Mutating an antibody Fv against a Bosea DUF6894 protein

The target was a DUF6894 domain-containing protein from unclassified Bosea: MPLYRFAVTDGQHLDRTDAIELSSETVAVKEAHRALAELIADLPNGARAELRISVENETGEAIYQAQLTFRGEAIFAGREKDGETKL

The starting Fv, numbered sequentially along each chain, was: VH: QVQLVQSGAEVKKPGASVKVSCKAFGYRFQLHDIHWVRQAPGQGLEWVGWISPLVGYANYAQKFQGRVTMTRDTSISTAYMELSRLRSDDTAVYYCARKNSRLDAFDIWGQGTMVTVSS VL: DIQMTQSPSSVSASVGDRVTIACRASESIGTELNWYQQRPGKAPQLLIYAASSLHSGVPSRFSGSGSGTDFTLTINSLQPEDFATYYCQQSYSQPLTFGGGTKLEIK

Predicted starting complex, target first:
């Protein structure tokens, strides 16, 4: 059964899983997409993130890479003193 | 501060199952693998397996294959280990540990969860 | 599976002594060897990773050496808080395995 590793970076922090048995490259790619989406789910209000995930084969070669760029901003409805940036 | 906090001690009868939780604080939970290690009373350390919180997949030591399940809930930064069909020689303290991929070592350990299996 | 053999299984020593603990792997693991300290009733704590690298916050009286199959942990000038059990652990291949432990007791 094929082995894959997932390497994730946010530009400052890099982590790599140990080898994981998955049935196919197609499954590994879907898991990489899911992981990226899940990583943004708990970001704080006003967050920016640039996340990259690589799928590596048994020999450590990257066979797939995806990047997600996220920017969330609060949109203020009331009136406060300005100084807050919107869009 | 970075820490792992585990659920409390359990007493079980043979044949039952136990599920131990391990909650992460002070770091991005998905970014480091969680390993489980047990220690029978007066004995050494035994590796049980690991889970990637990033992708939710786990590998187990052959000895536990078919009896152990490792899961995680990223919304509460918590990993779980469930061991089924318990027997008396499963009596041990069960630790979760974070594997730091840069060090290739367990740099943060939970406090341990005592699981006692007795009739 | 890679077997890890520690020796001695226990050692009695006095404060101020130099203690050396050996760990042997059943096959070459390069430098992928870690050392942990476990005080009674506590979780293990990382001391040394990559055979010889001192983990942050660990006193400099601890040191590690070795490569391939033979590794040592050395404690220079033993302190009262060093009475514990020490484990080596290979990180080279799964299943990850630990040595049997070395219990360090006060004489």
């Amino acid at each position: 059964m094929p082995l894959y590793r997932f390497a994730v970076t946010d530009g400052q922090h890099l982590d790599r899983t140990d080898a994981i048995e998955l049935s196919s490259e197609t499954v590994a790619v879907k898991e990489a997409h899911r992981a990226l989406a899940e990583l943004i789910a708990d970001l704080p209000n006003g967050a920016r993130a640039e996340l990259r995930i690589s799928v590596e084969n048994e020999t450590g070669e990257a066979i797939y890479q995806a990047q997600l760029t996220f920017r969330g901003e609060a949109i203020f409805a009331g009136r406060e003193k300005d100084g807050e940036t919107k869009l | 501060q970075v820490q792992l906090v585990q659920s409390g001690a359990e007493v079980k009868k043979p044949g039952a199952s136990v599920k131990v939780s391990c909650k992460a604080f002070g770091y991005r939970f998905q970014l480091h693998d969680i390993h489980w290690v047990r220690q029978a009373p007066g004995q050494g350390l035994e590796w049980v397996g690991w889970i990637s919180p990033l992708v939710g997949y786990a590998n187990y030591a052959q000895k536990f294959q078919g009896r152990v399940t490792m899961t995680r809930d990223t919304s509460i930064s918590t990993a779980y280990m469930e061991l089924s069909r318990l027997r008396s020689d499963d009596t041990a303290v069960y630790y979760c540990a974070r594997k730091n991929s840069r060090l290739d070592a367990f740099d943060i350990w939970g406090q341990g969860t005592m699981v006692t299996v007795s009739s | 599976d890679i077997q890890m053999t520690q020796s001695p299984s226990s050692v009695s020593a006095s404060v101020g002594d130099r203690v050396t603990i050996a760990c042997r792997a059943s096959e070459s693991i390069g430098t992928e060897l870690n050392w942990y300290q476990q005080r009674p009733g506590k979780a293990p704590q990382l001391l040394i990773y990559a055979a010889s690298s001192l983990h942050s916050g660990v006193p400099s009286r601890f040191s590690g050496s070795g490569s391939g199959t033979d590794f040592t942990l050395t404690i220079n000038s033993l302190q009262p808080e060093d009475f514990a059990t020490y484990y080596c652990q290979q990180s080279y291949s799964q299943p990850l395995t630990f040595g049997g432990g070395t219990k360090l007791e006060i004489k």

Every structure and binding outcome here came from computation, not measurement.

1. The first design put leucine in place of VL Gln94, which grazed target Asp18. Incorporating it was predicted to reduce affinity relative to the starting Fv, which remained the incumbent. The complex could not be modelled reliably, but a hydrocarbon side chain may have been a poor neighbour for that acid.

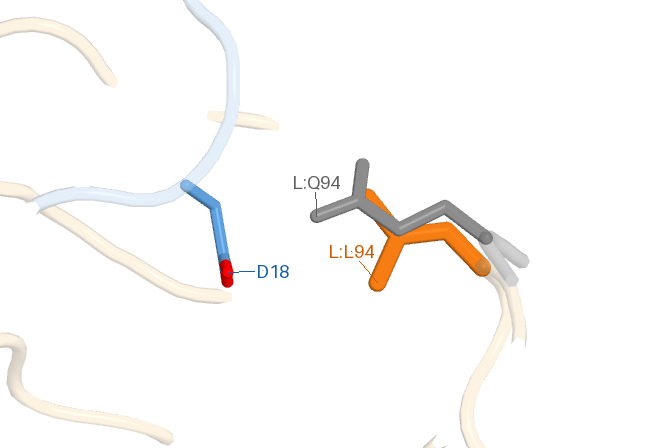
Leucine in place of VL Gln94 near target Asp18, with the old side chain gray, the new one orange and the target blue. Here and below, any dashes link polar atoms that lie close in one sampled model; the text goes by what most predictions agree on, which may be fewer bonds.

2. Leucine went in place of VH Asp33, which hydrogen-bonded to the backbone of target Asp18, and aspartate in place of VH Ser101, which hydrogen-bonded to target Asp15. Computed binding was far weaker, with no trustworthy pose. Leucine's side chain cannot hydrogen-bond, and the new aspartate may have repelled target Asp15.

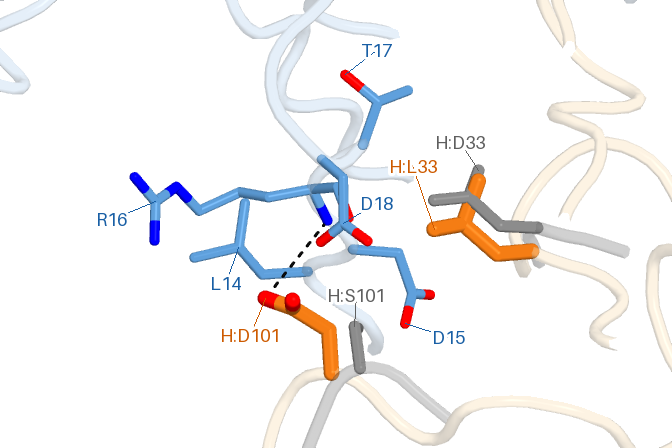
Leucine in place of VH Asp33 and aspartate in place of VH Ser101, beside target Leu14 through Asp18.

3. This design had threonine in place of VH Arg28, phenylalanine in place of VH Leu31, tyrosine in place of VH Asp33 and asparagine in place of VH Tyr57. On the target, the old residues respectively met the Leu39 backbone; Val8 and Asp15; the Asp18 backbone; and Ile20, Leu22 and Glu31. Expected binding was far weaker than the incumbent's. The pose was uncertain, and no single mutation could be blamed.

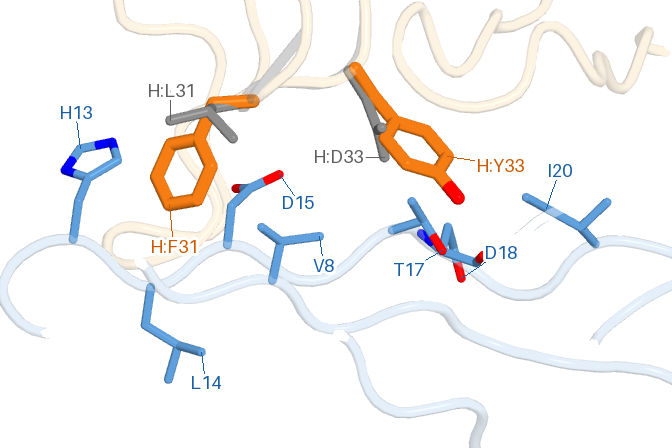
Phenylalanine in place of VH Leu31 and tyrosine in place of VH Asp33, laid onto the earlier pose near target Val8, Asp15 and Asp18.

4. Next came phenylalanine in place of VH Asp33, methionine in place of both VH Trp50 and VH Arg102, and valine in place of VH Leu54. The aspartate and tryptophan met target Asp18, the tryptophan also Ile20; the arginine brushed target His13 and Leu14; and the leucine lay against target Val8, Thr17, Ala35 and Leu39. Incorporating the set was predicted to reduce affinity sharply. No dependable structure emerged, though lost hydrogen bonding and looser packing were plausible causes.

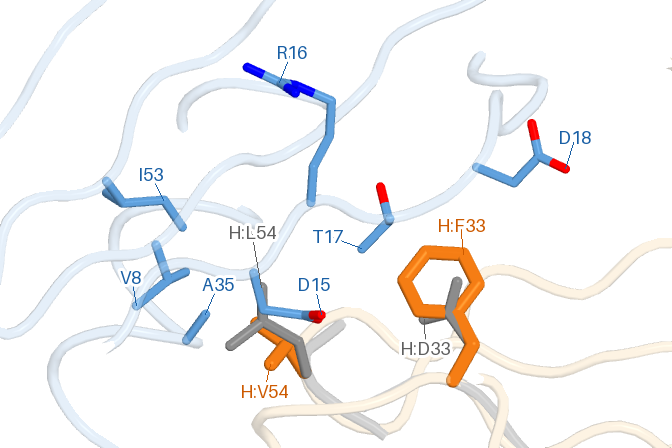
Valine in place of VH Leu54 and phenylalanine in place of VH Asp33, laid onto the earlier pose near target Val8, Asp18 and Ala35.

5. Tryptophan went in place of VH Ser52, which lightly touched target Thr17 and Ile20, and arginine in place of VH Ser101, the partner of target Asp15. The computation gave much weaker binding and could not place the Fv with confidence. Either large side chain may have lacked room where a serine had fitted.

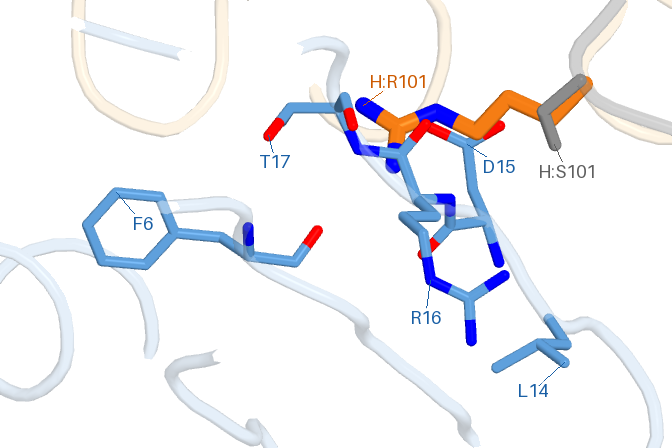
Arginine in place of VH Ser101, laid onto the earlier pose near target Leu14, Asp15 and Arg16.

6. Alanine went in place of VH Arg28, which hydrogen-bonded to the backbone of target Leu39. For this variant, binding was expected to be weaker than the incumbent's. There was no reliable pose to inspect, but alanine's methyl group could not have supplied that bond.

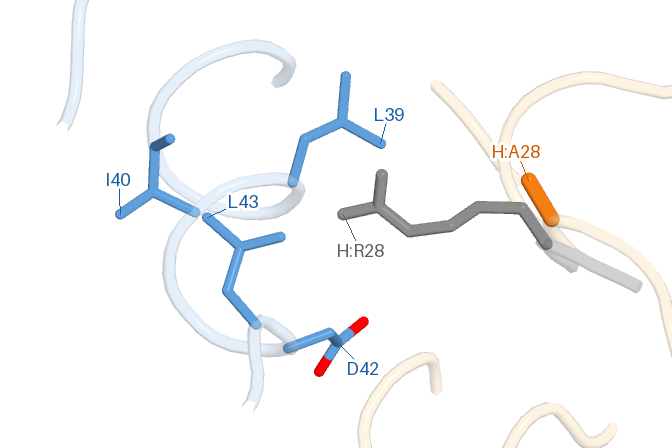
Alanine in place of VH Arg28, near target Leu39, Asp42 and Leu43.

7. Leucine went in place of VH Gln30, which rested on target Leu39. Incorporating it was predicted to boost affinity, and this design became the incumbent. The leucine lay against target Glu38, Leu39 and Asp42, and that broader packing probably helped. Elsewhere, VH Ser101 gained packing and a hydrogen bond at target Arg16, and VH Arg102 settled against target His13.

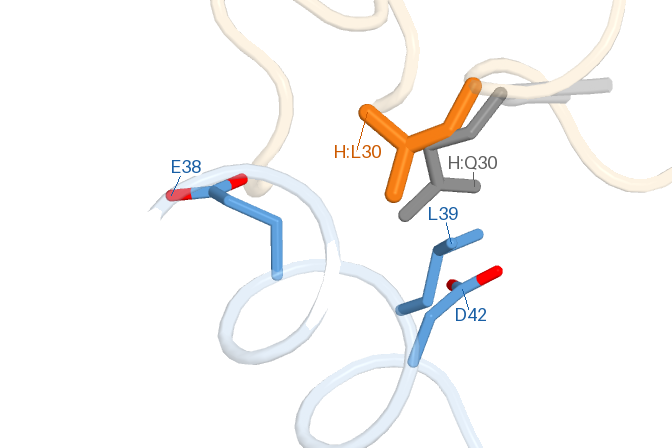
Leucine in place of VH Gln30, beside target Glu38, Leu39 and Asp42.

8. This design combined phenylalanine in place of VH Leu31, which touched target Val8, Asp15 and Leu39, with arginine in place of VH Asp33, which bonded to the target's Asp18 backbone. Computed binding was far weaker, and the pose was unresolved. Every design replacing VH Asp33 had fared badly, suggesting that its hydrogen bond mattered, although it was never mutated alone.

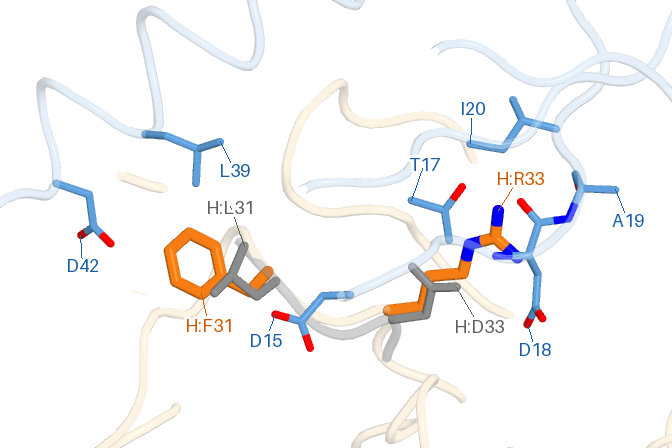
Phenylalanine in place of VH Leu31 and arginine in place of VH Asp33, laid onto the earlier pose near target Asp15, Asp18 and Leu39.

9. Isoleucine went in place of VH Val55, which touched target Phe6 and made a backbone hydrogen bond to target Arg34, and arginine in place of VL Gln94, which grazed target Asp18. Expected binding was far stronger than the incumbent's, and both were carried forward. The isoleucine reached target Phe6, Ile20 and Glu31, while the arginine hydrogen-bonded to the backbone of target Ala19. Fuller hydrophobic packing, the new bond or both could have been responsible.

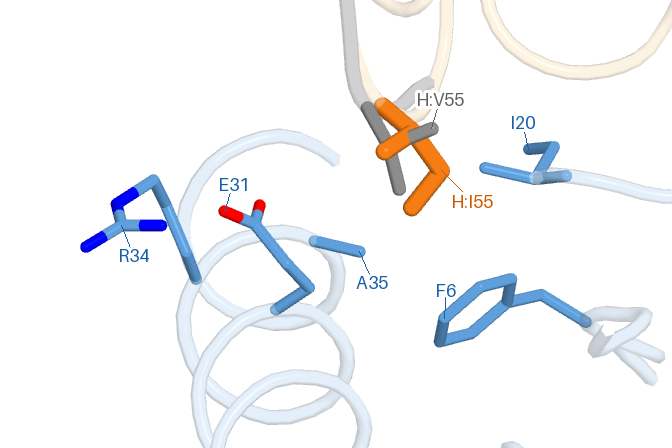
Isoleucine in place of VH Val55, among target Phe6, Ile20, Glu31 and Arg34.

10. Phenylalanine alone went in place of VH Leu31, which sat against target Val8 and Asp15. Incorporating it was predicted to reduce affinity. The ring added target Thr9, Asp10, His13 and Leu39, while VH Arg28 paired with target Asp10 and VH His32 bonded to target Asp15. However, VH Arg102 lost its packing against target His13 and its salt bridge to target Asp15, which may have outweighed the gains.

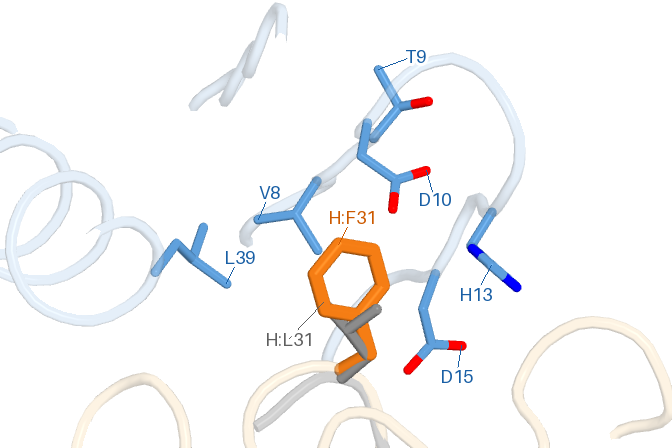
Phenylalanine in place of VH Leu31, among target Val8, Thr9, Asp10, His13, Asp15 and Leu39.

11. Glutamine returned in place of VH Leu30, which covered target Glu38, Leu39 and Asp42. The computed result was weaker binding. Glutamine kept only target Leu39, and the salt bridges from VH Arg28 to target Asp42 and VH Arg102 to target Asp15 disappeared. Extra packing by VH Leu54 and a bridge from VH Arg72 to target Glu38 apparently did not compensate.

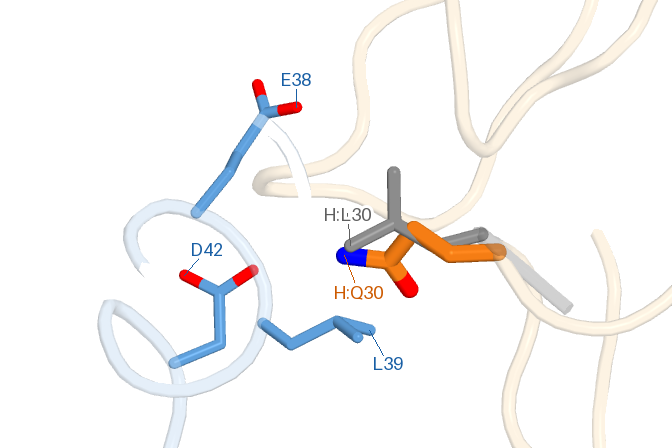
Glutamine in place of VH Leu30, beside target Glu38, Leu39 and Asp42.

12. Serine went in place of VH Arg102, which leaned on target His13 and paired with target Asp15. This variant was expected to bind more weakly than the incumbent. Serine only skimmed target Leu14, and VH Leu31 lost contact with target Asp15. Giving up arginine's reach and charge was the likely cost.

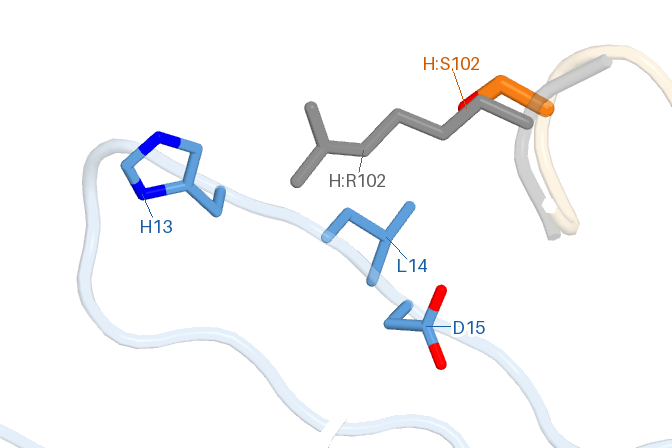
Serine in place of VH Arg102, near target His13, Leu14 and Asp15.

13. Isoleucine went in place of VH Leu54, which lay against target Ala35 and Leu39. Incorporating this isomer was predicted to reduce affinity greatly. It touched the same residues, so its own contacts did not explain the drop. Elsewhere, VH Arg28 traded the target's Leu39 backbone for Asp10, VH His32 gained target Asp15 as VH Leu31 lost it, and VH Arg102 left target His13. Branching nearer the backbone may have nudged the neighbouring loops.

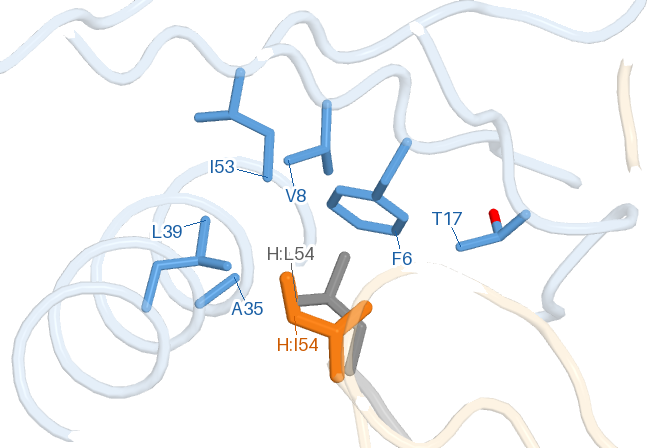
Isoleucine in place of VH Leu54, among target Val8, Ala35, Leu39 and Ile53.

14. Histidine went in place of VH Arg28, which held the target's Leu39 backbone and Asp42, and leucine in place of VH Arg102, which engaged target His13 and Asp15. Computed binding was far weaker. Histidine found no lasting contact, leucine merely brushed target Leu14, and VH Leu30 lost target Asp42. Removing positive charges from beside target acids probably hurt.

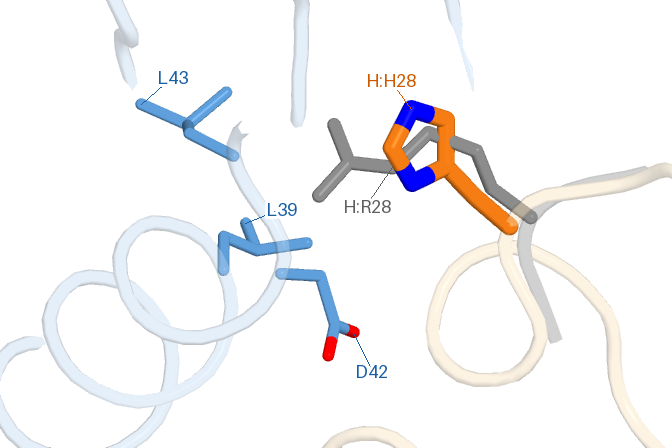
Histidine in place of VH Arg28, near target Leu39, Asp42 and Leu43.

15. This design had glutamine in place of VH Leu30, phenylalanine in place of VH Leu31, aspartate in place of VH Gly56 and serine in place of VH Arg102. On the target, the old residues respectively touched Glu38, Leu39 and Asp42; Val8 and Asp15; nothing consistently; and His13 and Asp15. Expected binding was stronger, making this the incumbent. The ring spread over target Val8, Thr9, Asp10, His13 and Leu39, glutamine kept target Leu39, serine grazed target Asp15, and aspartate found no steady partner. VH His32 bonded to target Asp15 and VH Asp33 met target Thr17, though VH Arg28 lost target Asp42. Three of these mutations had each lost alone. Perhaps they suited one another, or the aspartate acted indirectly; the contacts did not settle it.

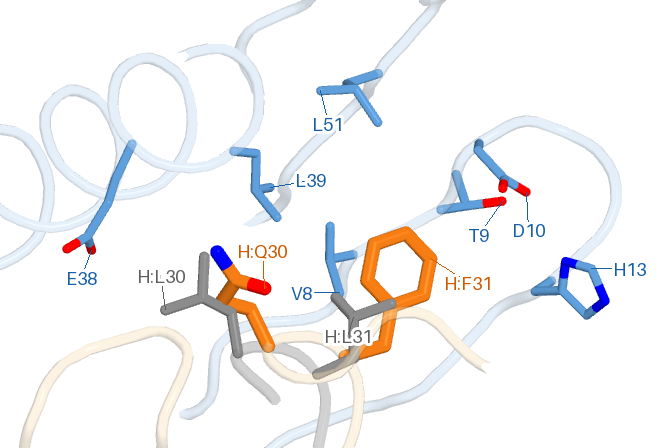
Phenylalanine in place of VH Leu31 and glutamine in place of VH Leu30, near target Val8, Asp10, His13 and Leu39.

16. Proline went in place of VH Phe31, methionine in place of VH Ile55, alanine in place of VH Ser102 and histidine in place of VL Arg94. The old residues respectively met the target's patch around Val8; Phe6, Ile20 and Glu31; Asp15, faintly; and Asp18 and Ala19. Incorporating these was predicted to reduce affinity steeply. Proline touched only target Asp15, methionine added target Ala35, alanine had no stable contact, and histidine hydrogen-bonded to target Asp18, whose salt bridge passed to VH Lys99. Losing the aromatic ring, along with VH Ser101's bonds to target Asp15, plausibly contributed.

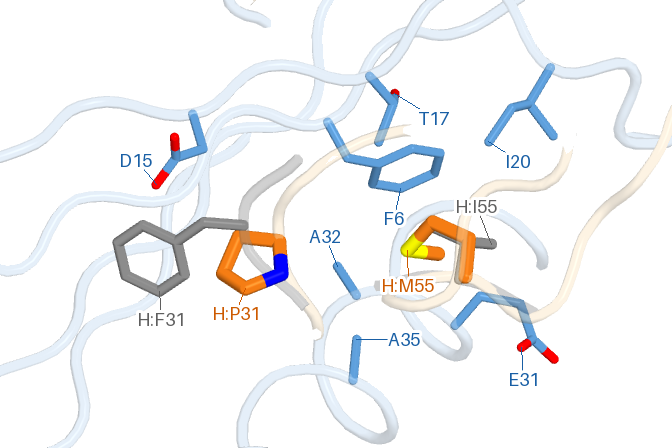
Methionine in place of VH Ile55 and proline in place of VH Phe31, near target Phe6, Asp15, Ile20 and Glu31.

17. Valine went in place of VH Arg28, which bonded to the target's Leu39 backbone, and methionine in place of VH Ile55, which covered target Phe6, Ile20 and Glu31. The computation gave far weaker binding. The pose shifted, putting valine on target Thr17 and Ile20 and methionine on target Asp10, Leu39 and Leu43. One or both old residues had presumably helped to orient the Fv.

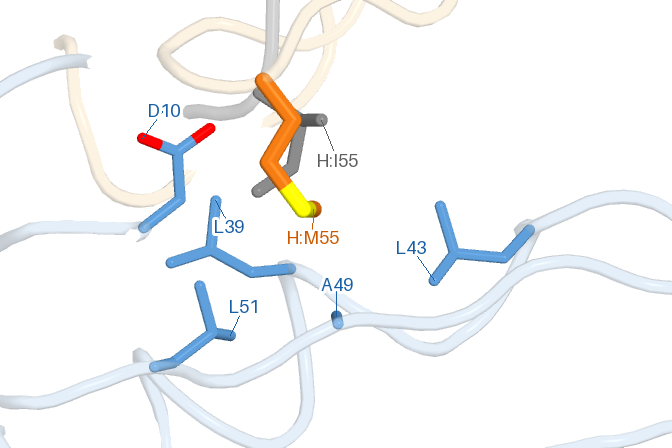
Methionine in place of VH Ile55 near target Asp10, Leu39 and Leu43, with the old binder laid onto the new pose.

18. Serine went in place of VH His32, isoleucine in place of VH Leu54, tyrosine in place of VH Lys99 and lysine in place of VH Ser101. The old histidine and serine bonded to target Asp15, which the old lysine grazed; that serine also held target Arg16, and the leucine touched target Val8, Ala35, Leu39 and Ile53. Expected binding was far weaker than the incumbent's. The new serine and lysine made only glancing contacts, tyrosine made no steady one, isoleucine missed target Ile53, and VL Arg94 lost target Ala19. Dismantling the hydrogen bonds around target Asp15 was a likely cause.

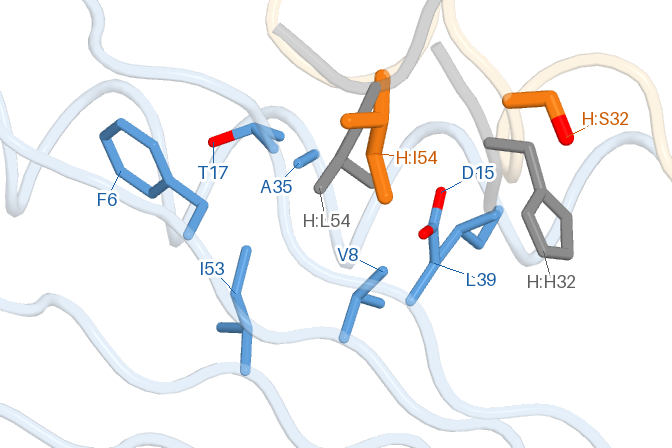
Isoleucine in place of VH Leu54 and serine in place of VH His32, near target Val8, Asp15, Leu39 and Ile53.

Design 15 was the best overall, with a confidently modelled interface and far better predicted binding than the start. It carried VH Phe31, Ile55, Asp56 and Ser102, plus VL Arg94: VH: QVQLVQSGAEVKKPGASVKVSCKAFGYRFQFHDIHWVRQAPGQGLEWVGWISPLIDYANYAQKFQGRVTMTRDTSISTAYMELSRLRSDDTAVYYCARKNSSLDAFDIWGQGTMVTVSS VL: DIQMTQSPSSVSASVGDRVTIACRASESIGTELNWYQQRPGKAPQLLIYAASSLHSGVPSRFSGSGSGTDFTLTINSLQPEDFATYYCQQSYSRPLTFGGGTKLEIK

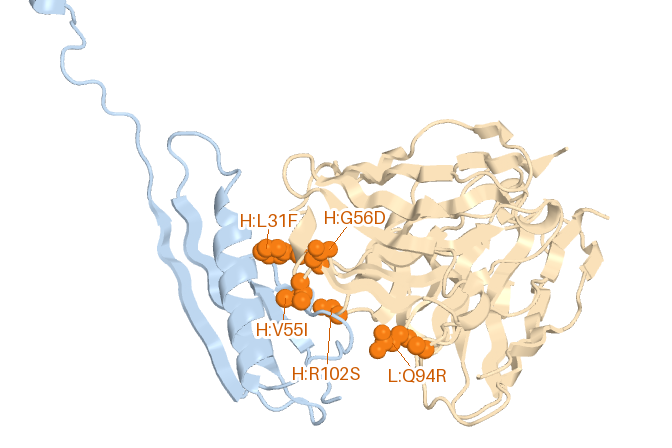
The whole final complex, with the target pale blue, the binder pale orange and side chains that differ from the start as orange spheres.

The predictions favored hydrophobic packing beside precisely placed polar groups. The packing came from leucine at VH 54 against target Val8, Ala35 and Leu39, isoleucine at VH 55 against target Phe6 and Ile20, and the aromatic VH Trp50 and Tyr57 at target Ile20. Phenylalanine at VH 31 was favored only alongside VH Gln30, Asp56 and Ser102; in single comparisons, leucine at VH 30 and 31 and arginine at VH 102 did better.

The target's stretch from Asp15 to Ala19 appeared to want hydrogen-bonding partners: histidine at VH 32, aspartate at VH 33, a small serine at VH 101 and arginine at VL 94. Arginines also served at VH 28, bonding to the target's Leu39 backbone, and VH 72, pairing with target Glu38. The predictions argued against shortening VH Arg28, beta-branching at VH 54 and leucine at VL 94. On the less direct evidence of combined mutations, they also disfavored methionine at VH 55 and replacing VH Asp33 or Ser101.